# Nanobody design against an ACT domain-containing protein

The target is an ACT domain-containing protein from a Micrarchaeota archaeon.

Target sequence: MDKVRKEKELVVVSENKVGVLHEISYRLSKAGINIDSIFAYVSDWEAVFRLVTTDHDTARRELIKIPYIKSIDSKEIVVIRMEDKPGSLANLMERLRRLNVDIETTYIIYRDGKYTDVALQPSEISADALLNLLKNNLK

Starting nanobody: DVQLVESGGGLVQPGGSLRLSCAASESIPSGILMAWYRQGPGEQRELVAVILDEGAIDYADSVKGRFTISRDNAKNMVYLLMSNLRPEDTAVYYCNRLGAQPWGQGTQVTVSS

Modelled complex:
Amino acid sequence: MDKVRKEKELVVVSENKVGVLHEISYRLSKAGINIDSIFAYVSDWEAVFRLVTTDHDTARRELIKIPYIKSIDSKEIVVIRMEDKPGSLANLMERLRRLNVDIETTYIIYRDGKYTDVALQPSEISADALLNLLKNNLK
Amino acid sequence: DVQLVESGGGLVQPGGSLRLSCAASESIPSGILMAWYRQGPGEQRELVAVILDEGAIDYADSVKGRFTISRDNAKNMVYLLMSNLRPEDTAVYYCNRLGAQPWGQGTQVTVSS
């Protein structure tokens, strides 16, 4: 049984320096906020963190307190729950290809042996449009 | 580069109010953190307030409850409404992106009777 939903992702850009991830995680921990998923990389001499948390709005308020953070954006993403078995992701990507949907970012948020939750950020269409396409074209 | 010009400072009596303005030469993306800082005579520059948007604002303890930061992205403006001013609020006030350089000329706020 596949479920498709919208989630909010924080996209945090900071100076690329040692200890940024520790500071982010520490402040969220002090605020009682779990990080459900994190994807971090360096781009153009900056550190970029993509976070899905248990309390998006409180996370935003806590992270502005870190002086070397340059920007925080909230992005809507689509999360799809699939059976956690070989070929599930390939089948999803084939359906997206047939629908001519380009995905900018994807990552796994959750797996429990039965299901896997995959985050999708489309490059051209809105998260609402992707949500509707997936609801109409997935079984 | 975005140029930032501070204005609205002046001489005011204790308990008075002032509204500082920060005009940006071009649009500031909504995700960029904007801040007001101040520097008193012989002191280090200190952070006064930070804004991402209406739902994410932080203040220094010394000004909490008296100062209000806001931003108007359509007008490329950041504001600092200062109320119940005290002599210790006397400083040059600067607007910038959080953690960024260089600094503008700032705007002088002087609180005295």
């Amino acid at each position: 049984m596949d479920k498709v939903r919208k989630e909010k992702e924080l996209v945090v850009v900071s100076e690329n320096k040692v200890g940024v991830l520790h500071e982010i995680s520490y402040r969220l921990s002090k605020a009682g906020i779990n990080i459900d998923s994190i994807f971090a990389y360096v781009s153009d001499w900056e550190a970029v963190f993509r976070l899905v948390t248990t309390d998006h709005d409180t996370a935003r308020r806590e992270l502005i307190k870190i002086p070397y953070i340059k920007s925080i954006d909230s992005k809507e993403i689509v999360v799809i729950r699939m059976e956690d078995k070989p070929g599930s992701l390939a089948n999803l990507m084939e359906r997206l290809r047939r629908l001519n949907v380009d995905i900018e970012t994807t990552y796994i948020i959750y797996r429990d042996g039965k299901y896997t939750d995959v985050a999708l950020q489309p490059s051209e269409i809105s998260a609402d449009a992707l949500l509707n396409l997936l609801k109409n074209n997935l079984k | 580069d975005v140029q930032l010009v501070e204005s609205g400072g002046g001489l005011v009596q204790p308990g008075g109010s002032l509204r500082l303005s920060c005009a940006a030469s071009e649009s500031i993306p909504s995700g960029i953190l904007m801040a007001w800082y101040r520097q008193g005579p012989g002191e280090q520059r200190e952070l006064v307030a930070v804004i991402l948007d209406e739902g994410a604002i932080d203040y220094a303890d010394s000004v909490k409850g008296r100062f209000t930061i806001s931003r108007d992205n359509a007008k490329n403006m950041v504001y600092l409404l200062m109320s119940n001013l005290r002599p210790e609020d006397t400083a040059v006030y600067y607007c910038n992106r959080l953690g960024a350089q260089p600094w503008g000329q700032g705007t002088q706020v002087t609180v005295s009777s």

Every structure and binding outcome here comes from computation, not measurement.

## 1. Ala56 to Ser

Changing the nanobody's Ala56 to Ser (numbering is sequential along each chain) makes predicted binding much weaker. The alanine, in CDR2, nestles against Arg60, Arg61 and Ile64 on a target helix. The mutant cannot be placed reliably, so we can only infer that a hydroxyl is unwelcome in this snug spot. The starting design remains the template, the best design so far and the basis for the next mutant.

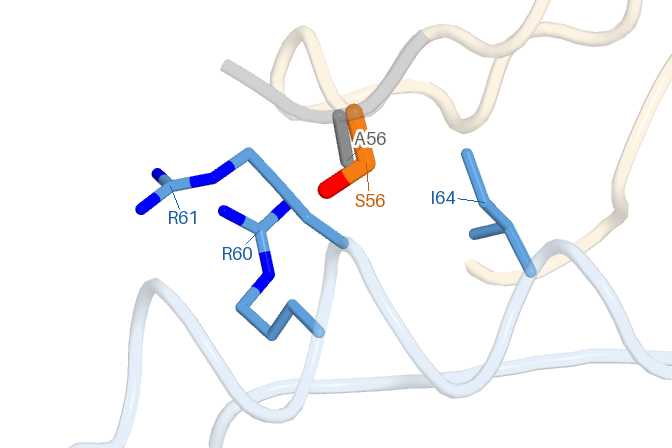
Ala56 to Ser, overlaid on the template's pose, with the old side chain in gray, the new one in orange, and target Arg60, Arg61 and Ile64 in blue. The close-ups each come from a single predicted structure, whose polar contacts are dashed; the description keeps to bonds found in a majority of the models.

## 2. Asp53 to Asn

With Asp53 to Asn in CDR2, computed binding goes down sharply. The aspartate forms a salt bridge with target Arg60, whereas the mutant finds no convincing position on the target. Asparagine keeps nearly the same shape but drops the charge, which suggests that the charge is what matters.

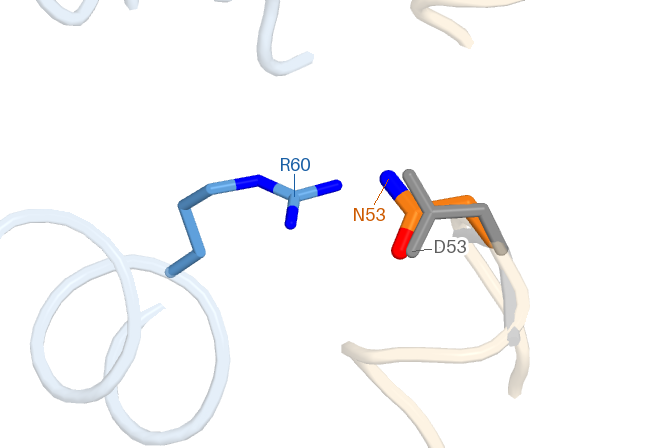
Asp53 to Asn, overlaid on the template's pose, beside target Arg60.

## 3. Gly55 to Glu

Gly55 to Glu, also in CDR2, gives stronger predicted binding, and this mutant becomes the template. The glycine only brushes target Arg61, and the glutamate only grazes Arg60 and Arg61. A negative charge near these arginines may be favorable, but no salt bridge appears, and the contacts alone do not explain the gain.

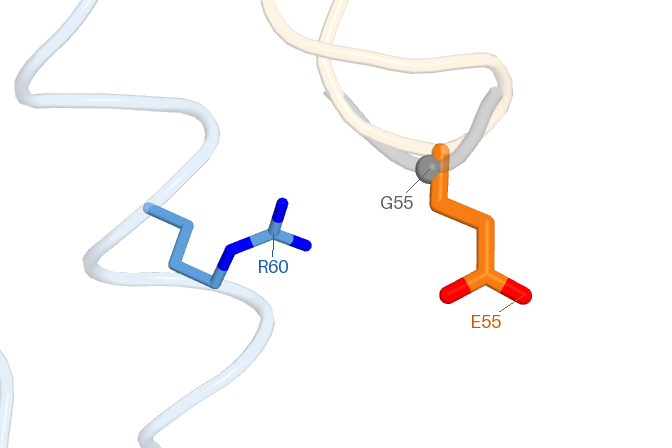
Gly55 to Glu, with target Arg60.

## 4. Leu33 to Gln

By the model, Leu33 to Gln leaves the nanobody far less likely to bind. In the template this CDR1 leucine lies against target Ile64, Ile69 and Lys70, and its backbone hydrogen-bonds to that of Lys70. Glutamine still meets Ile64 and bonds to the Ile69 backbone, but loses the other packing and the bond to Lys70. A polar amide seems a poor substitute among these isoleucines.

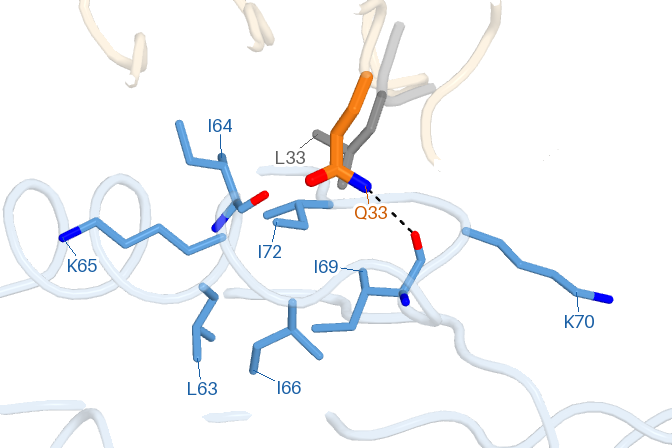
Leu33 to Gln, among target residues including Ile64, Ile69 and Lys70.

## 5. Gly31 to Ser

Gly31 to Ser leaves computed binding about the same. This CDR1 position makes a main-chain hydrogen bond with Ile72 on a target strand. Serine preserves it and adds contact with target Asp73, to no evident benefit. The backbone probably does the work here, and the template keeps glycine.

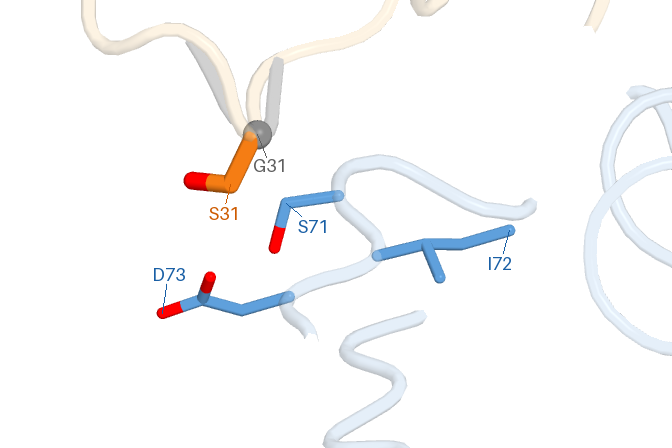
Gly31 to Ser, alongside target Ser71, Ile72 and Asp73.

## 6. Leu98 to Arg

Computed binding goes up with Leu98 to Arg in CDR3. The leucine simply rests on Pro67 in a target loop. Arginine keeps that contact, extends to target Ile69, and hydrogen-bonds to the backbones of target Ile64 and Ile66. Its long stem plausibly stands in for leucine while its guanidinium reaches carbonyls where the helix gives way to the loop. The template now carries both Glu55 and Arg98.

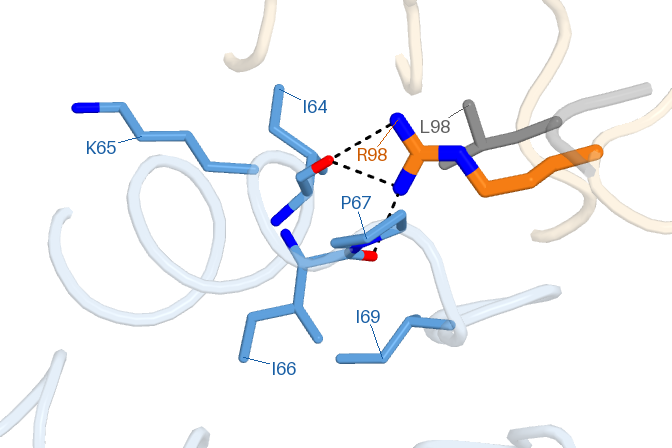
Leu98 to Arg, with target Ile64, Lys65, Ile66, Pro67 and Ile69.

## 7. Arg98 to Pro

Arg98 to Pro weakens predicted binding. The hydrogen bonds to target Ile64 and Ile66 disappear, and close packing gives way to glancing contact with Pro67, Ile69 and Lys70. Proline has neither the reach nor the donors of arginine, which probably accounts for the loss. Arg98 stays.

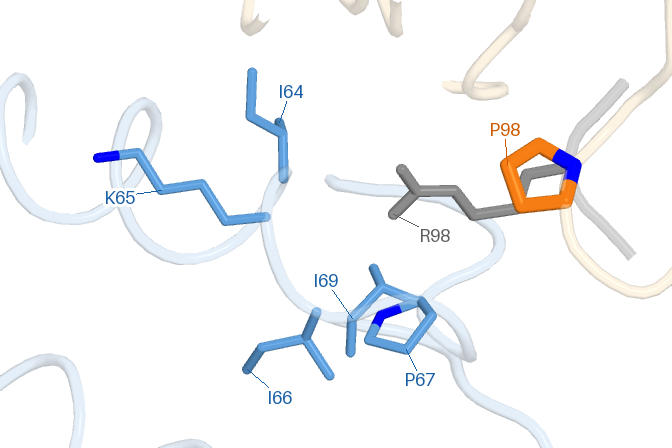
Arg98 to Pro, with target Ile64, Lys65, Ile66, Pro67 and Ile69.

## 8. Ile32 to Val

Predicted binding is essentially unchanged by Ile32 to Val in CDR1. Either residue merely skims target Lys70 and Ser71, so the extra carbon of isoleucine appears to contribute little to the interface. The template retains Ile32.

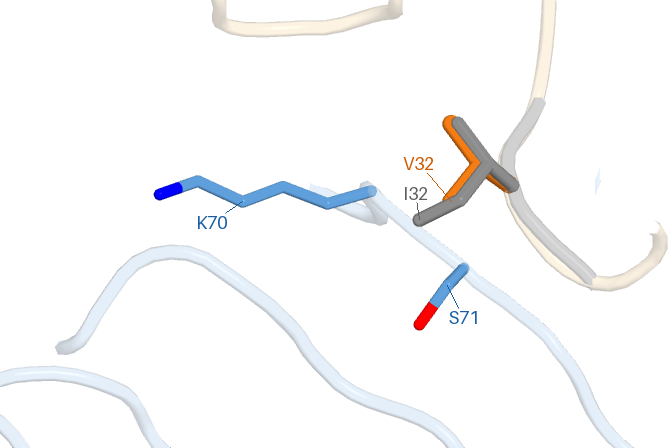
Ile32 to Val, near target Lys70 and Ser71.

## 9. Asp58 to Tyr

The Asp58 to Tyr mutant is about as likely to bind as the template, by the model. Both side chains lean from CDR2 onto target Ile64 and Lys65. Elsewhere, the nanobody's Arg98 gains a hydrogen bond to the target's Ile69 backbone, while its Ala56 loses contact with target Ile64. These shifts may offset each other, and the negative charge looks dispensable despite the nearby lysine. The change is not carried forward.

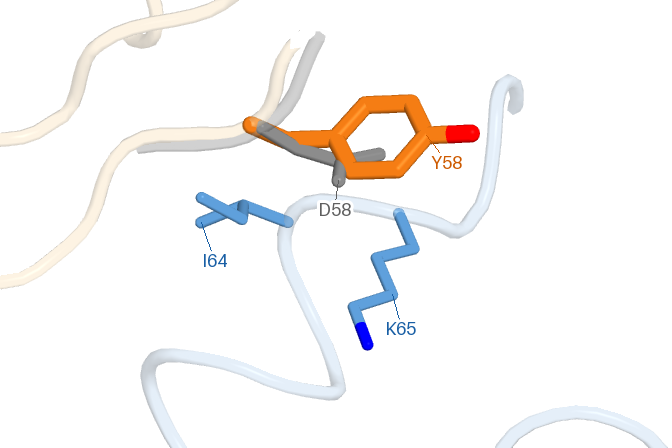
Asp58 to Tyr, with target Ile64 and Lys65.

## 10. Leu52 to Pro

Leu52 to Pro sends computed binding steeply down. This CDR2 leucine spans the target's helix and strand, touching Ile64 and Ile72, whereas proline reaches only Ile64. The nanobody's Ala56 also trades contact with target Ile64 for Arg60. Losing the hydrophobic bridge is a likely cause, and proline's constrained backbone may distort CDR2 as well.

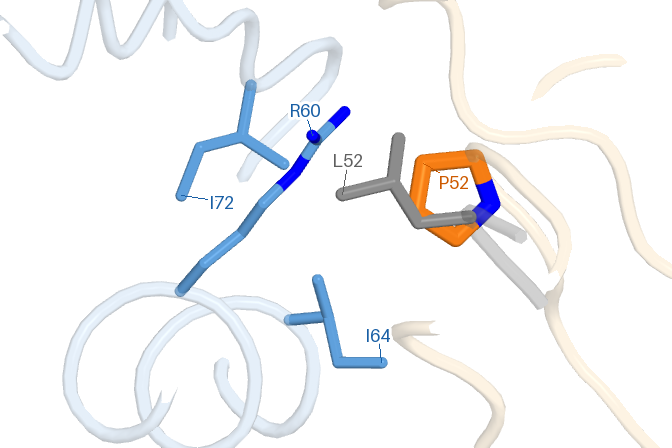
Leu52 to Pro, with target Arg60, Ile64 and Ile72.

## 11. Leu52 to Phe

Predicted binding is far weaker with Leu52 to Phe. Where leucine fits against target Ile64 and Ile72, phenylalanine yields no trustworthy arrangement of the complex, so there are no new contacts to read. Hydrophobicity alone is apparently not enough, and the rigid ring may be too bulky for the space.

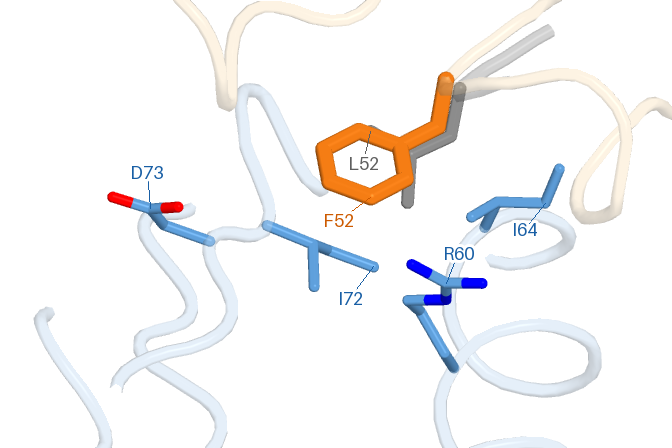
Leu52 to Phe, overlaid on the template's pose, with target Arg60, Ile64, Ile72 and Asp73.

## 12. Asp58 to Glu

Computed binding holds roughly steady for Asp58 to Glu. The longer acid lies against target Ile64 and Lys65 just as aspartate does. Taken with the tyrosine mutant, this suggests a position that tolerates different sizes and charges. Asp58 remains in the template.

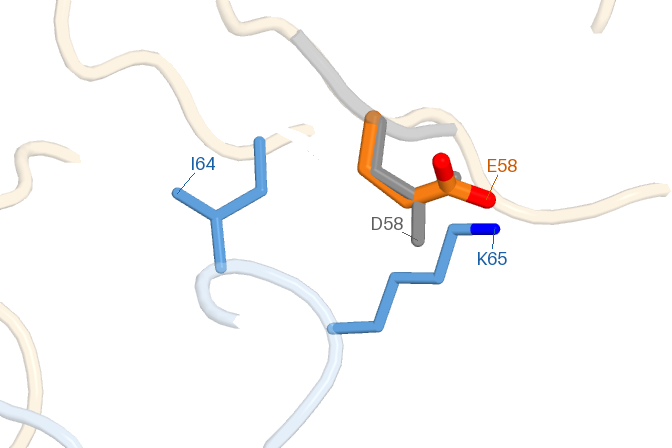
Asp58 to Glu, with target Ile64 and Lys65.

## 13. Leu52 to Gly

Leu52 to Gly makes the nanobody less likely to bind, by the model. Glycine loses target Ile72 and hardly reaches Ile64. Neighboring nanobody residues loosen too: Ala56 leaves target Arg61 and Ile64, and Asp58 leaves Ile64. New contacts, from the nanobody's Val50 to target Ile64 and its Leu33 to target Ser71, may partly compensate. The loss is smaller than with proline or phenylalanine, perhaps because a gap is easier to accommodate than a misfitting ring.

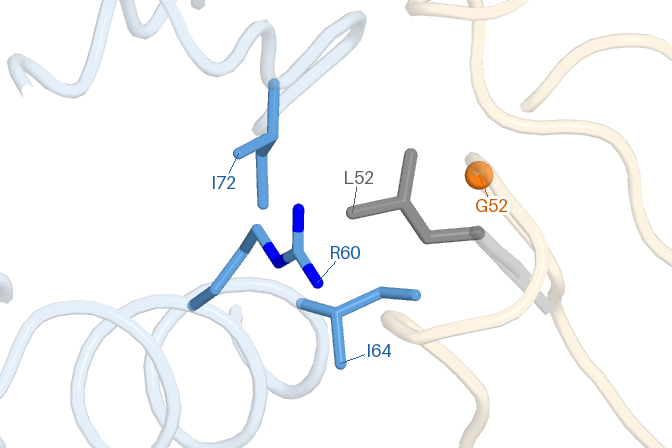
Leu52 to Gly, with target Arg60, Ile64 and Ile72.

## 14. Glu54 to Pro

Glu54 to Pro makes no appreciable difference to predicted binding. Neither residue has a consistent contact with the target, and CDR2 seems to accept proline here, even next to the salt-bridging Asp53. The template keeps Glu54.

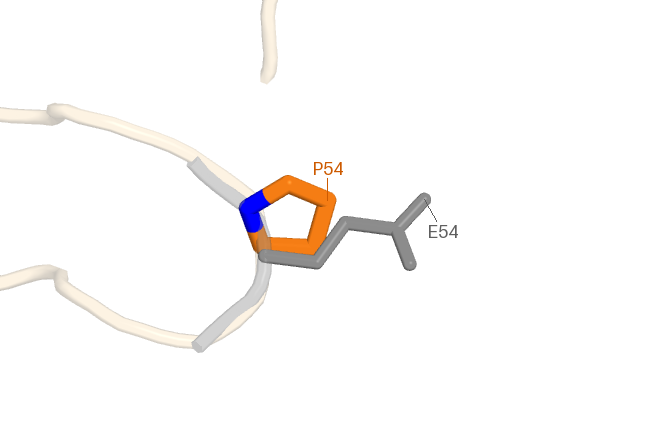
Glu54 to Pro, with no target residue close enough to be drawn.

## 15. Leu33 to Pro

With Leu33 to Pro, computed binding goes down. Leucine's packing against target Ile64, Ile69 and Lys70 is replaced by faint contact with Lys70 and Ser71. The main-chain hydrogen bond to Lys70 also goes, consistent with proline's lack of an amide hydrogen. In the nanobody, Val50 picks up target Ile64, but Ala56 loses it, and Arg98 loses its bond to target Ile66. As with glutamine, the cost probably reflects both lost packing and lost backbone pairing, and Leu33 stays.

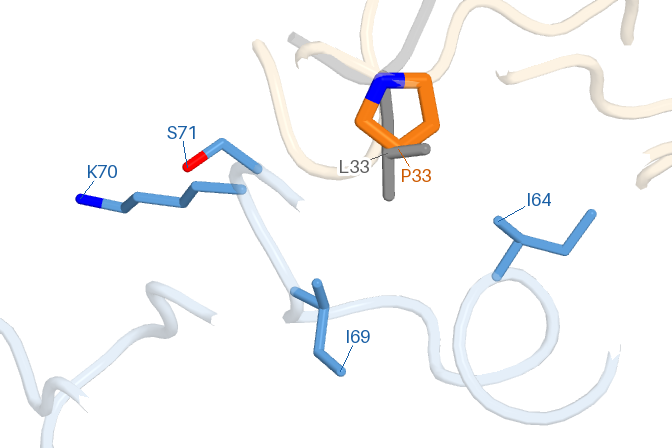
Leu33 to Pro, with target Ile64, Ile69, Lys70 and Ser71.

## The final design and what the target wants

The best design is the mutant from trial 6, combining Gly55 to Glu with Leu98 to Arg. Its predicted binding is much stronger than that of the starting nanobody, and its interface is modelled with confidence.

Final nanobody: DVQLVESGGGLVQPGGSLRLSCAASESIPSGILMAWYRQGPGEQRELVAVILDEEAIDYADSVKGRFTISRDNAKNMVYLLMSNLRPEDTAVYYCNRRGAQPWGQGTQVTVSS

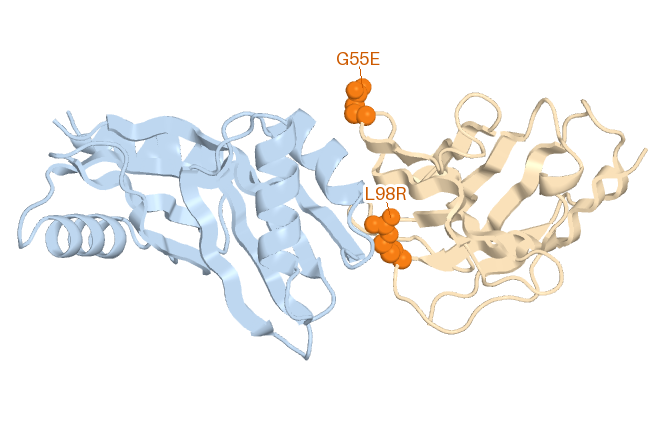
The whole final complex, with the target in pale blue, the nanobody in pale orange, and the changed side chains, Glu55 and Arg98, as orange spheres.

The predictions favor a binder that covers target Ile64 and the nearby Ile69 and Ile72 with well-fitted aliphatic side chains, here Leu33 and Leu52. Alongside them, the backbone at binder positions 31 and 33 pairs with the target strand at Ile72 and Lys70.

Around this core, they favor an acid at binder position 53 for target Arg60, a small nonpolar residue at 56 against the helix, and arginine at 98 to reach the backbone of target Ile64 and Ile66. Glutamate is preferred to glycine at 55, possibly for its charge. Binder positions 31, 32, 54 and 58 tolerate the changes tried but gain nothing from them.

By the model, the things to avoid are a polar side chain at binder position 33 or 56, loss of the charge at 53, an aromatic ring or a missing side chain at 52, and proline at 33, 52 or 98.